The target is a thiol-disulfide isomerase from Cyanophyceae.

Target sequence: MSIFDRKSQPPSSHQSPNQEVLDYLAKQEMETYVLRLYVASNSLRSMRAIQRIQKLCEERLPGRYELEIVDIYQDPERLEQDQVFAVPTLIKQLPPPLQRLIGDMTDMDKLISCLDI

Starting nanobody, numbered sequentially along its chain: DVQLVESGGGLVQPGGSLRLSCAASGRTLFPLKHGWFRQAPGKAREFVVAIRTFAPPKDAVSLEGRFTISRDNAKNTVYLQINSLRPEDTAVYYCASSFRITRRHKLEEDEVLYWGQGTLVTVSS

A model of the two together, with the target as the first chain:
Amino acid sequence: MSIFDRKSQPPSSHQSPNQEVLDYLAKQEMETYVLRLYVASNSLRSMRAIQRIQKLCEERLPGRYELEIVDIYQDPERLEQDQVFAVPTLIKQLPPPLQRLIGDMTDMDKLISCLDI
Amino acid sequence: DVQLVESGGGLVQPGGSLRLSCAASGRTLFPLKHGWFRQAPGKAREFVVAIRTFAPPKDAVSLEGRFTISRDNAKNTVYLQINSLRPEDTAVYYCASSFRITRRHKLEEDEVLYWGQGTLVTVSS
Repeated sequence: MSIFDRKSQPPSSHQSPNQEVLDYLAKQEMETYVLRLYVASNSLRSMRAIQRIQKLCEERLPGRYELEIVDIYQDPERLEQDQVFAVPTLIKQLPPPLQRLIGDMTDMDKLISCLDI
Repeated sequence: DVQLVESGGGLVQPGGSLRLSCAASGRTLFPLKHGWFRQAPGKAREFVVAIRTFAPPKDAVSLEGRFTISRDNAKNTVYLQINSLRPEDTAVYYCASSFRITRRHKLEEDEVLYWGQGTLVTVSS
């Protein structure tokens, strides 16, 4: 019965190191938001929008998001490619569906609702 | 159009401390993260520590407990406090800025948009 200890010893409710890794990977894959914020780098409106979005993501999506800031003065071709017509504009690429929010990012309830976060 | 300027390097004895500064000037860009890298003679440049710009200071990361990053957003400046210096800490220290947040804890070199020119820290008796 020495190998029988495997048969008579059901899995513990205590998580194993392998289960902790598997749980982490599953959470990471299922919950990652990919966001892009288009801004104008010489604008207080843009600085405030960046701050609001990073704060929102840290509060609602800790460890579950990627965020890129796109400055229209450094990469103006990105506007046409992403069909961005005004700044600030926030785009949620993932999870589907794609969402676009235009404005100063001041309405947190609207942001949470539209981004489904 | 953004310049990162490091300062505070120099010659120091083993066991000493230094505080490095990195000030940003020129047209203001809104980075999401700042970090420090270092390059010892004959070695590849390596990540030291990073901090998020608009998140609480508790995101400051200390390698080995001897390296602490902090920020002063009003001055557009980040700092690296290096304590208990050892000869192997001799390196050029580089400031870096990124406009991306990823799920990875450390700052990758391909995420860096702006680099400073570096400040030399020499640890010898």

All structures and changes in binding described here are computed predictions, and none has been checked by measurement.

What do Phe99Tyr and Arg100Lys, both in the binder's CDR3 loop, do together?

Prediction: Computed binding goes up, and this variant becomes the current lead. Position 99 keeps its packing and backbone-to-backbone hydrogen bond with target Ile69, and position 100 still rests against target Glu68. Elsewhere, binder Leu29 gains contact with target Val39, Ile50 and Asp71. The fit may have shifted, but neither swap can be credited alone.

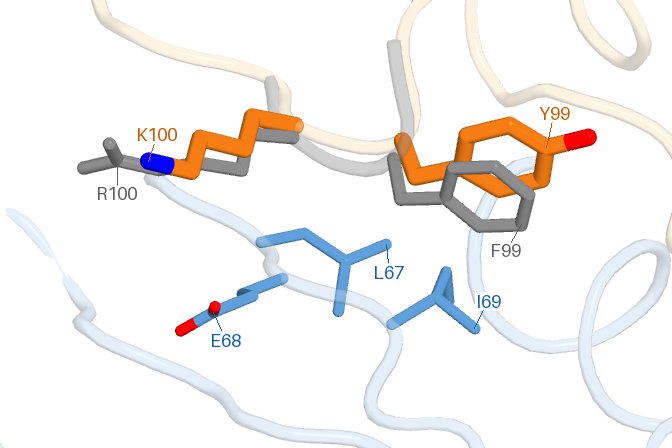
Phe99Tyr and Arg100Lys, with old side chains gray, new ones orange, and target Leu67, Glu68 and Ile69 blue. Dashes in these pictures mark polar contacts in a single prediction; the description keeps to bonds found in a majority of the models.

What happens with Phe54Val in CDR2 and Ile101Val in CDR3?

Prediction: The variant ranks lower. Binder Phe54 lies against target Ile50, Gln51 and Gln54 and makes a backbone hydrogen bond to Gln54. Valine reaches only Gln54 and Lys55 of that helix and loses the bond. Position 101 keeps its contacts, so the missing ring is the likelier cause.

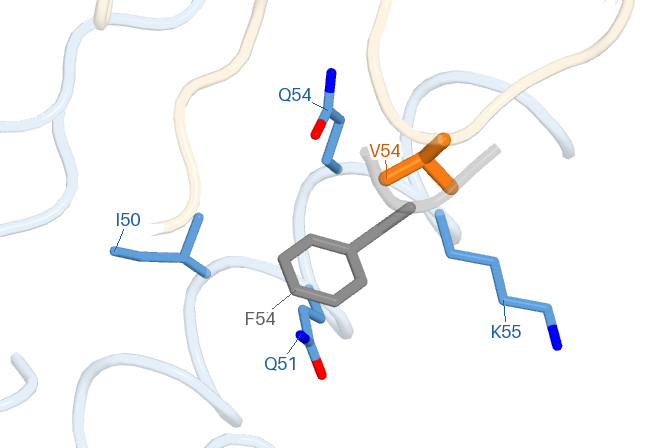
Phe54Val beside target Ile50, Gln51, Gln54 and Lys55.

How does Arg52Lys in CDR2 fare?

Prediction: It is expected to help, and it joins the current lead. Both positively charged side chains pack against target Glu58 and form a salt bridge with it, so the contacts do not explain lysine's advantage.

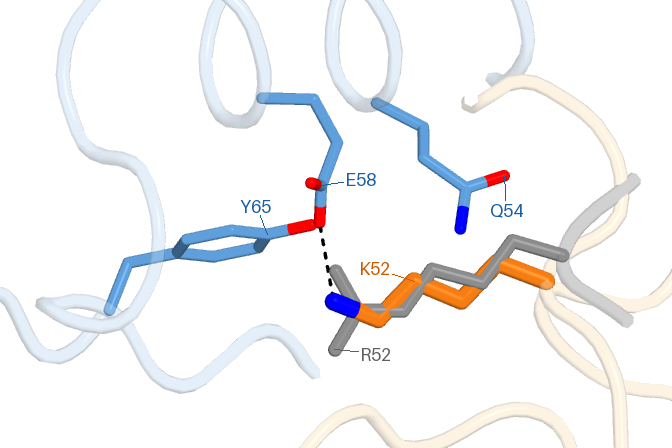
Arg52Lys with target Gln54, Glu58 and Tyr65.

What does Phe30Leu in CDR1 do?

Prediction: Computed binding stays about level, and Phe30 remains. Either side chain meets target Met47, suggesting that this hydrophobic contact does not require an aromatic ring.

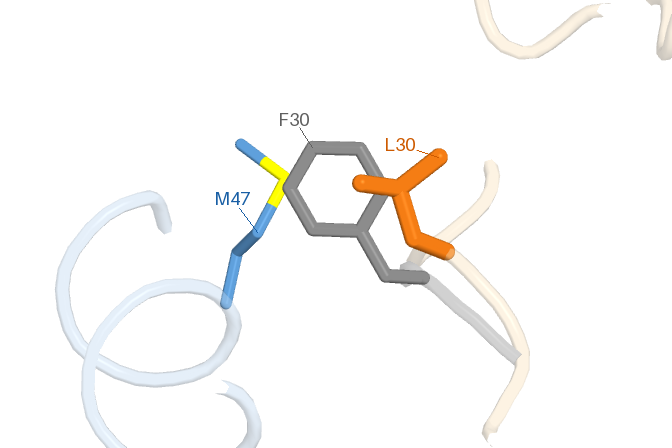
Phe30Leu next to target Met47.

What about Phe30Tyr, Lys52His and Lys100Tyr, one swap in each CDR?

Prediction: The variant ranks far lower, and it cannot be placed reliably on the target. In the current lead, these positions touch target Met47, Glu58 and Glu68, respectively. Histidine is mostly uncharged at neutral pH and tyrosine is neutral, so losing positive charge beside the glutamates is a plausible cause, though no swap is isolated.

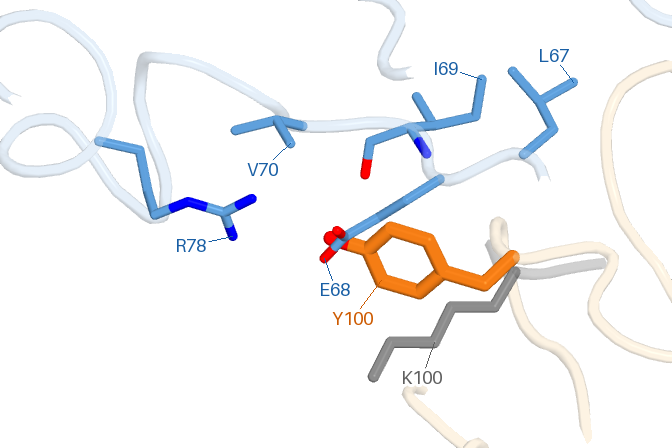
Lys100Tyr, laid onto the earlier design's pose, near target Glu68, Ile69 and Arg78.

What does Ile101Val do on its own?

Prediction: The ranking is essentially unchanged, and the current lead stands. Valine preserves the packing against target Tyr65 and the backbone hydrogen bond with target Leu67, while binder Thr102 picks up target Glu66. This points further to Phe54Val as the source of the earlier pair's drop.

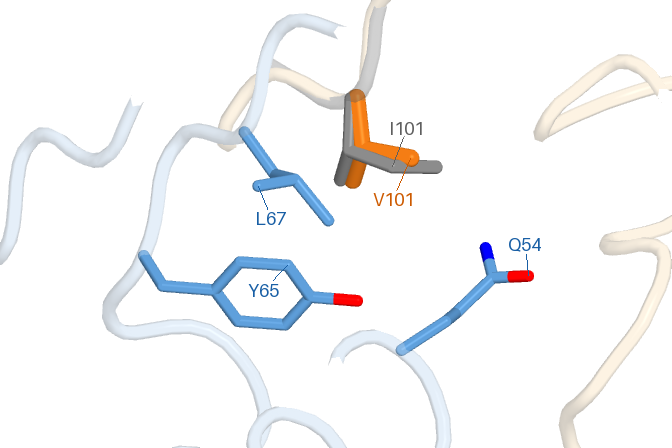
Ile101Val with target Gln54, Tyr65 and Leu67.

How do Leu29Val in CDR1, Phe54Ile in CDR2 and Arg103Ile in CDR3 combine?

Prediction: Computed binding goes down. Position 29 keeps target Ser41 but loses Val39, Ile50 and Asp71. Position 54 retains its packing without its backbone hydrogen bond. Isoleucine at 103 only grazes the target, where arginine hydrogen-bonds to Thr32 and the backbone of Glu29 and Gly63. Any of these losses could matter, and new contacts from binder Ile101 and Thr102 apparently do not compensate.

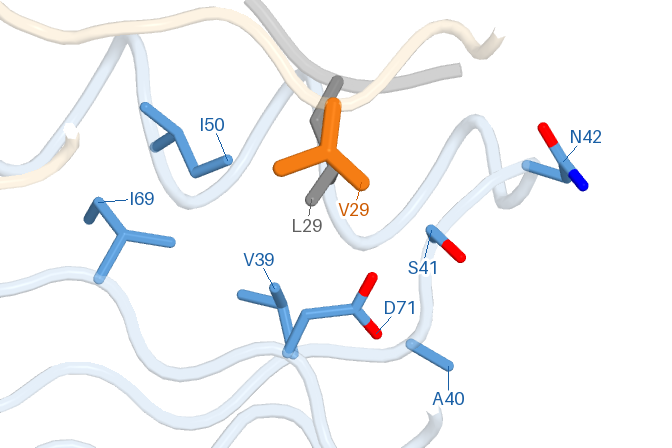
Leu29Val among target Val39, Ser41, Ile50 and Asp71.

What is the effect of Arg103Tyr alone?

Prediction: This swap is expected to hurt. The hydrogen bonds to target Glu29, Thr32 and Gly63 disappear, and tyrosine merely brushes target Glu66. Arginine's long, flexible chain ends in several hydrogen-bond donors, which probably reach oxygens that a rigid ring cannot.

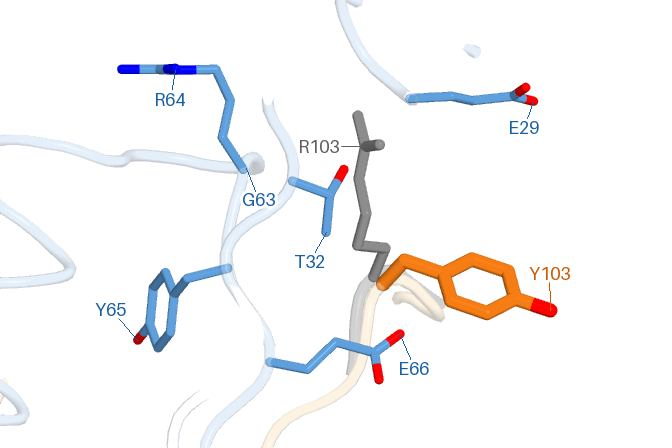
Arg103Tyr with target Glu29, Thr32, Gly63 and Glu66.

What follows from pairing Ile101Val with Arg103Ala?

Prediction: The pair ranks below the current lead. Val101 holds the same contacts as isoleucine, but alanine loses arginine's hydrogen bonds and scarcely reaches target Tyr65 and Glu66. Since Ile101Val alone is neutral, Arg103Ala likely accounts for the decline.

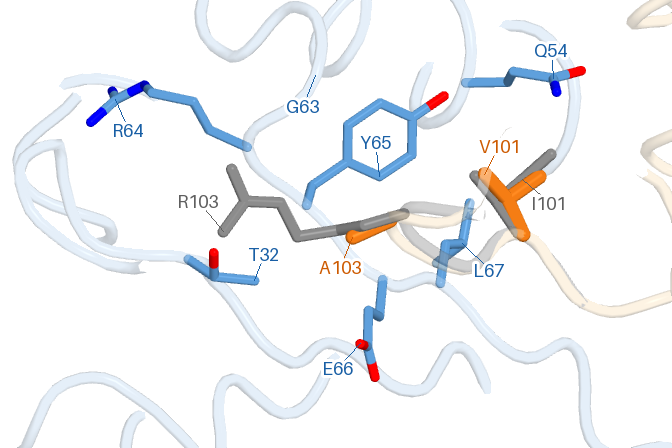
Arg103Ala and Ile101Val near target Thr32, Gly63, Tyr65 and Leu67.

How does a variant with Leu29Asn, Ile101Tyr and Arg103Asp fare?

Prediction: Computed binding falls sharply, and no dependable bound arrangement emerges. Aspartate cannot donate arginine's hydrogen bonds, tyrosine may crowd the space beside target Tyr65, and asparagine puts a polar group where leucine meets target Val39 and Ile50. These possible causes cannot be separated here.

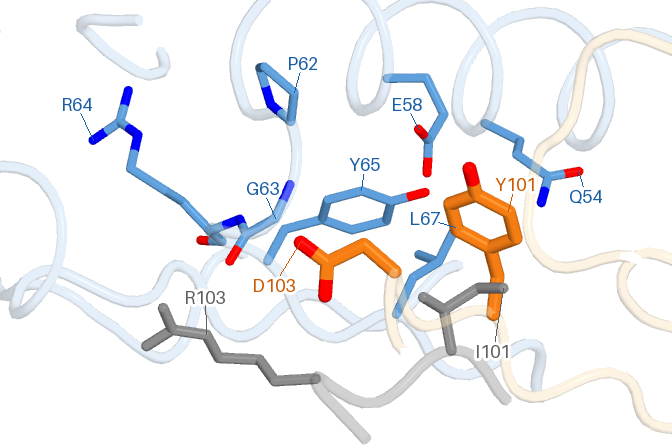
Arg103Asp and Ile101Tyr, laid onto the earlier design's pose, with target Gly63, Tyr65 and Leu67.

What does Lys52Ser do?

Prediction: It is expected to hurt greatly, leaving the binder's placement uncertain. Serine is short and uncharged, so it cannot replace lysine's salt bridge to target Glu58. So large an effect from a single swap suggests that this charge pair anchors the interface.

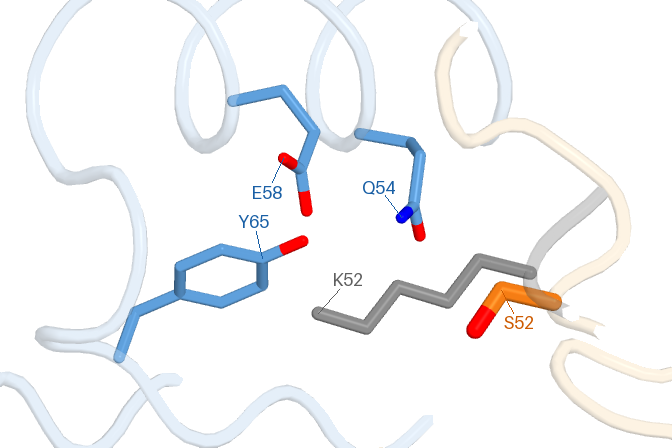
Lys52Ser with target Gln54, Glu58 and Tyr65.

What happens with Phe30Arg?

Prediction: The variant ranks about the same, so the swap is not kept. Phenylalanine packs against target Met47, whereas arginine only skims Met47 and Ile50. Together with the leucine result, this suggests that the packing at position 30 contributes little.

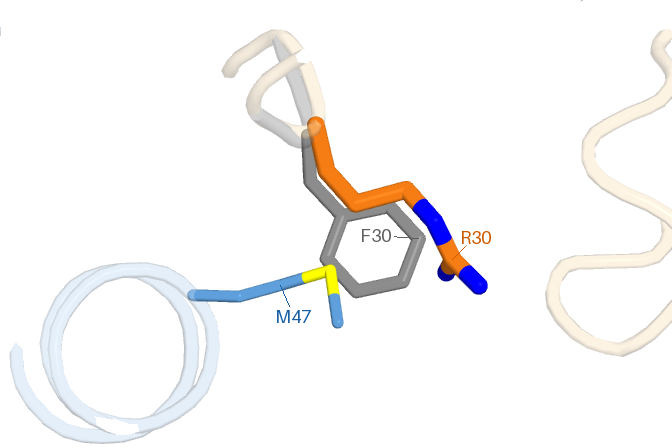
Phe30Arg beside target Met47.

How does Phe54Gln in the binder compare?

Prediction: Computed binding drops. The new glutamine still touches target Gln54, but the backbone hydrogen bond to it and the packing against target Gln51 are gone. A new hydrogen bond from binder Arg27 to target Ser41 does not appear to offset this. Phenylalanine's broad ring probably covers the helix better.

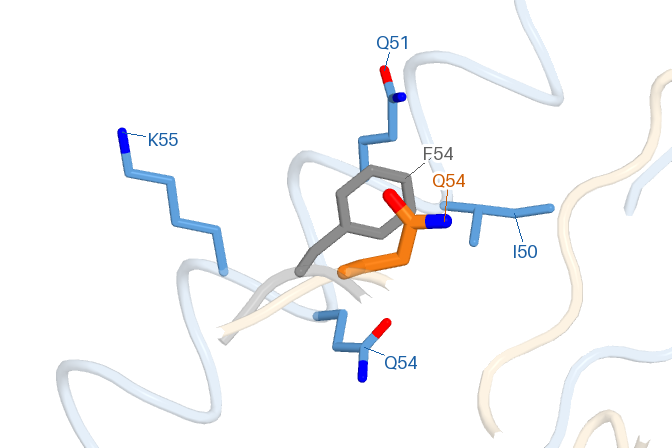
Phe54Gln against target Ile50, Gln51, Gln54 and Lys55.

What comes of Leu29Asp in CDR1 with Ile101Val and Glu108Arg in CDR3?

Prediction: The variant ranks higher, and all three swaps enter the current lead. Asp29 gives up leucine's contacts with target Val39, Ser41, Ile50 and Asp71, and position 108 has no lasting contact before or after. Val101 behaves as it does alone, with binder Thr102 again meeting target Glu66. The contacts do not account for the gain. Longer-range charge effects are possible, but neither charged swap is tested separately.

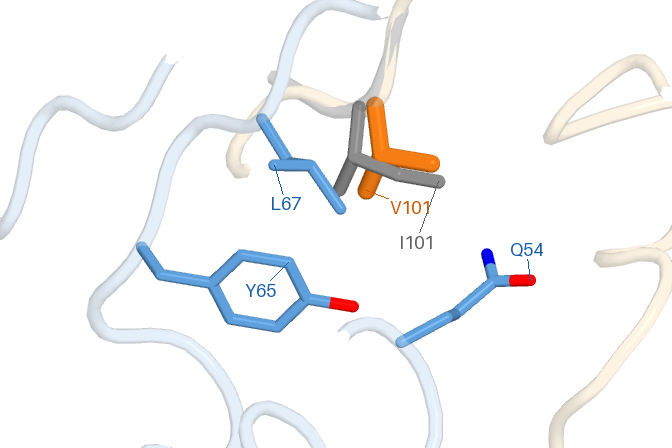
Ile101Val beside target Gln54, Tyr65 and Leu67.

What does Leu113Ile in CDR3 do?

Prediction: Computed binding rises, and the swap is kept. Leucine and its isomer isoleucine both make only glancing contact with target Gln74, which leaves the improvement unexplained.

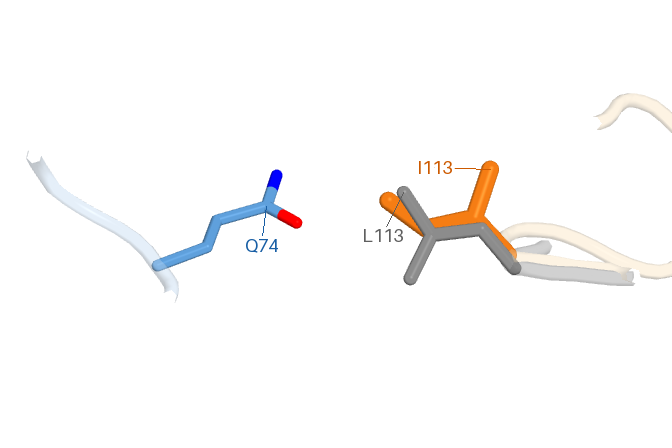
Leu113Ile near target Gln74.

The best design overall carries Leu29Asp, Arg52Lys, Phe99Tyr, Arg100Lys, Ile101Val, Glu108Arg and Leu113Ile. It ranks far above the starting nanobody, and its interface is predicted with confidence.

Final sequence: DVQLVESGGGLVQPGGSLRLSCAASGRTDFPLKHGWFRQAPGKAREFVVAIKTFAPPKDAVSLEGRFTISRDNAKNTVYLQINSLRPEDTAVYYCASSYKVTRRHKLREDEVIYWGQGTLVTVSS

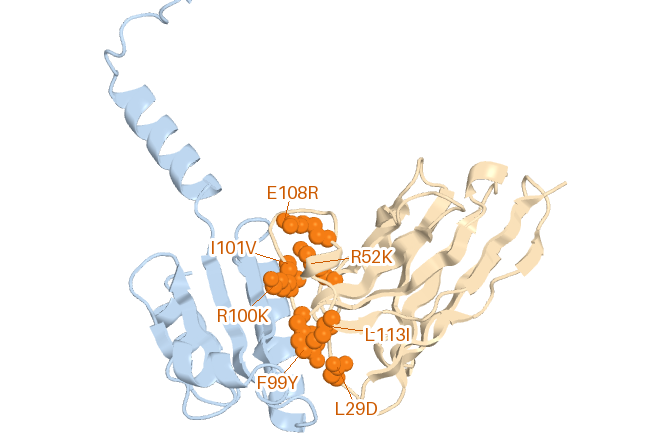
The whole final complex, with the target pale blue, the binder pale orange and side chains that differ from the start as orange spheres.

Against this target, the predictions most clearly favor three binder side chains. Position 52 wants a positive charge facing target Glu58, with lysine preferred to arginine. Position 54 does best with phenylalanine, lying across the target helix at Ile50, Gln51 and Gln54. Position 103 wants arginine, which hydrogen-bonds to target Thr32 and the backbone of Gly63.

The favored designs also pair the backbone of binder positions 99 and 101 with the target strand at Ile69 and Leu67. Tyr99 and Lys100 suit this stretch as a pair, and either isoleucine or valine serves at 101. Binder Leu32 and Tyr114 also contact the target, but alternatives there are untested. Position 30 tolerates quite different side chains, and leucine's packing at 29 can be given up, at least alongside other swaps.

The predictions argue against removing the charge at 52, trading the ring at 54 for a smaller or polar side chain, or replacing arginine at 103 with a residue that cannot make its hydrogen bonds.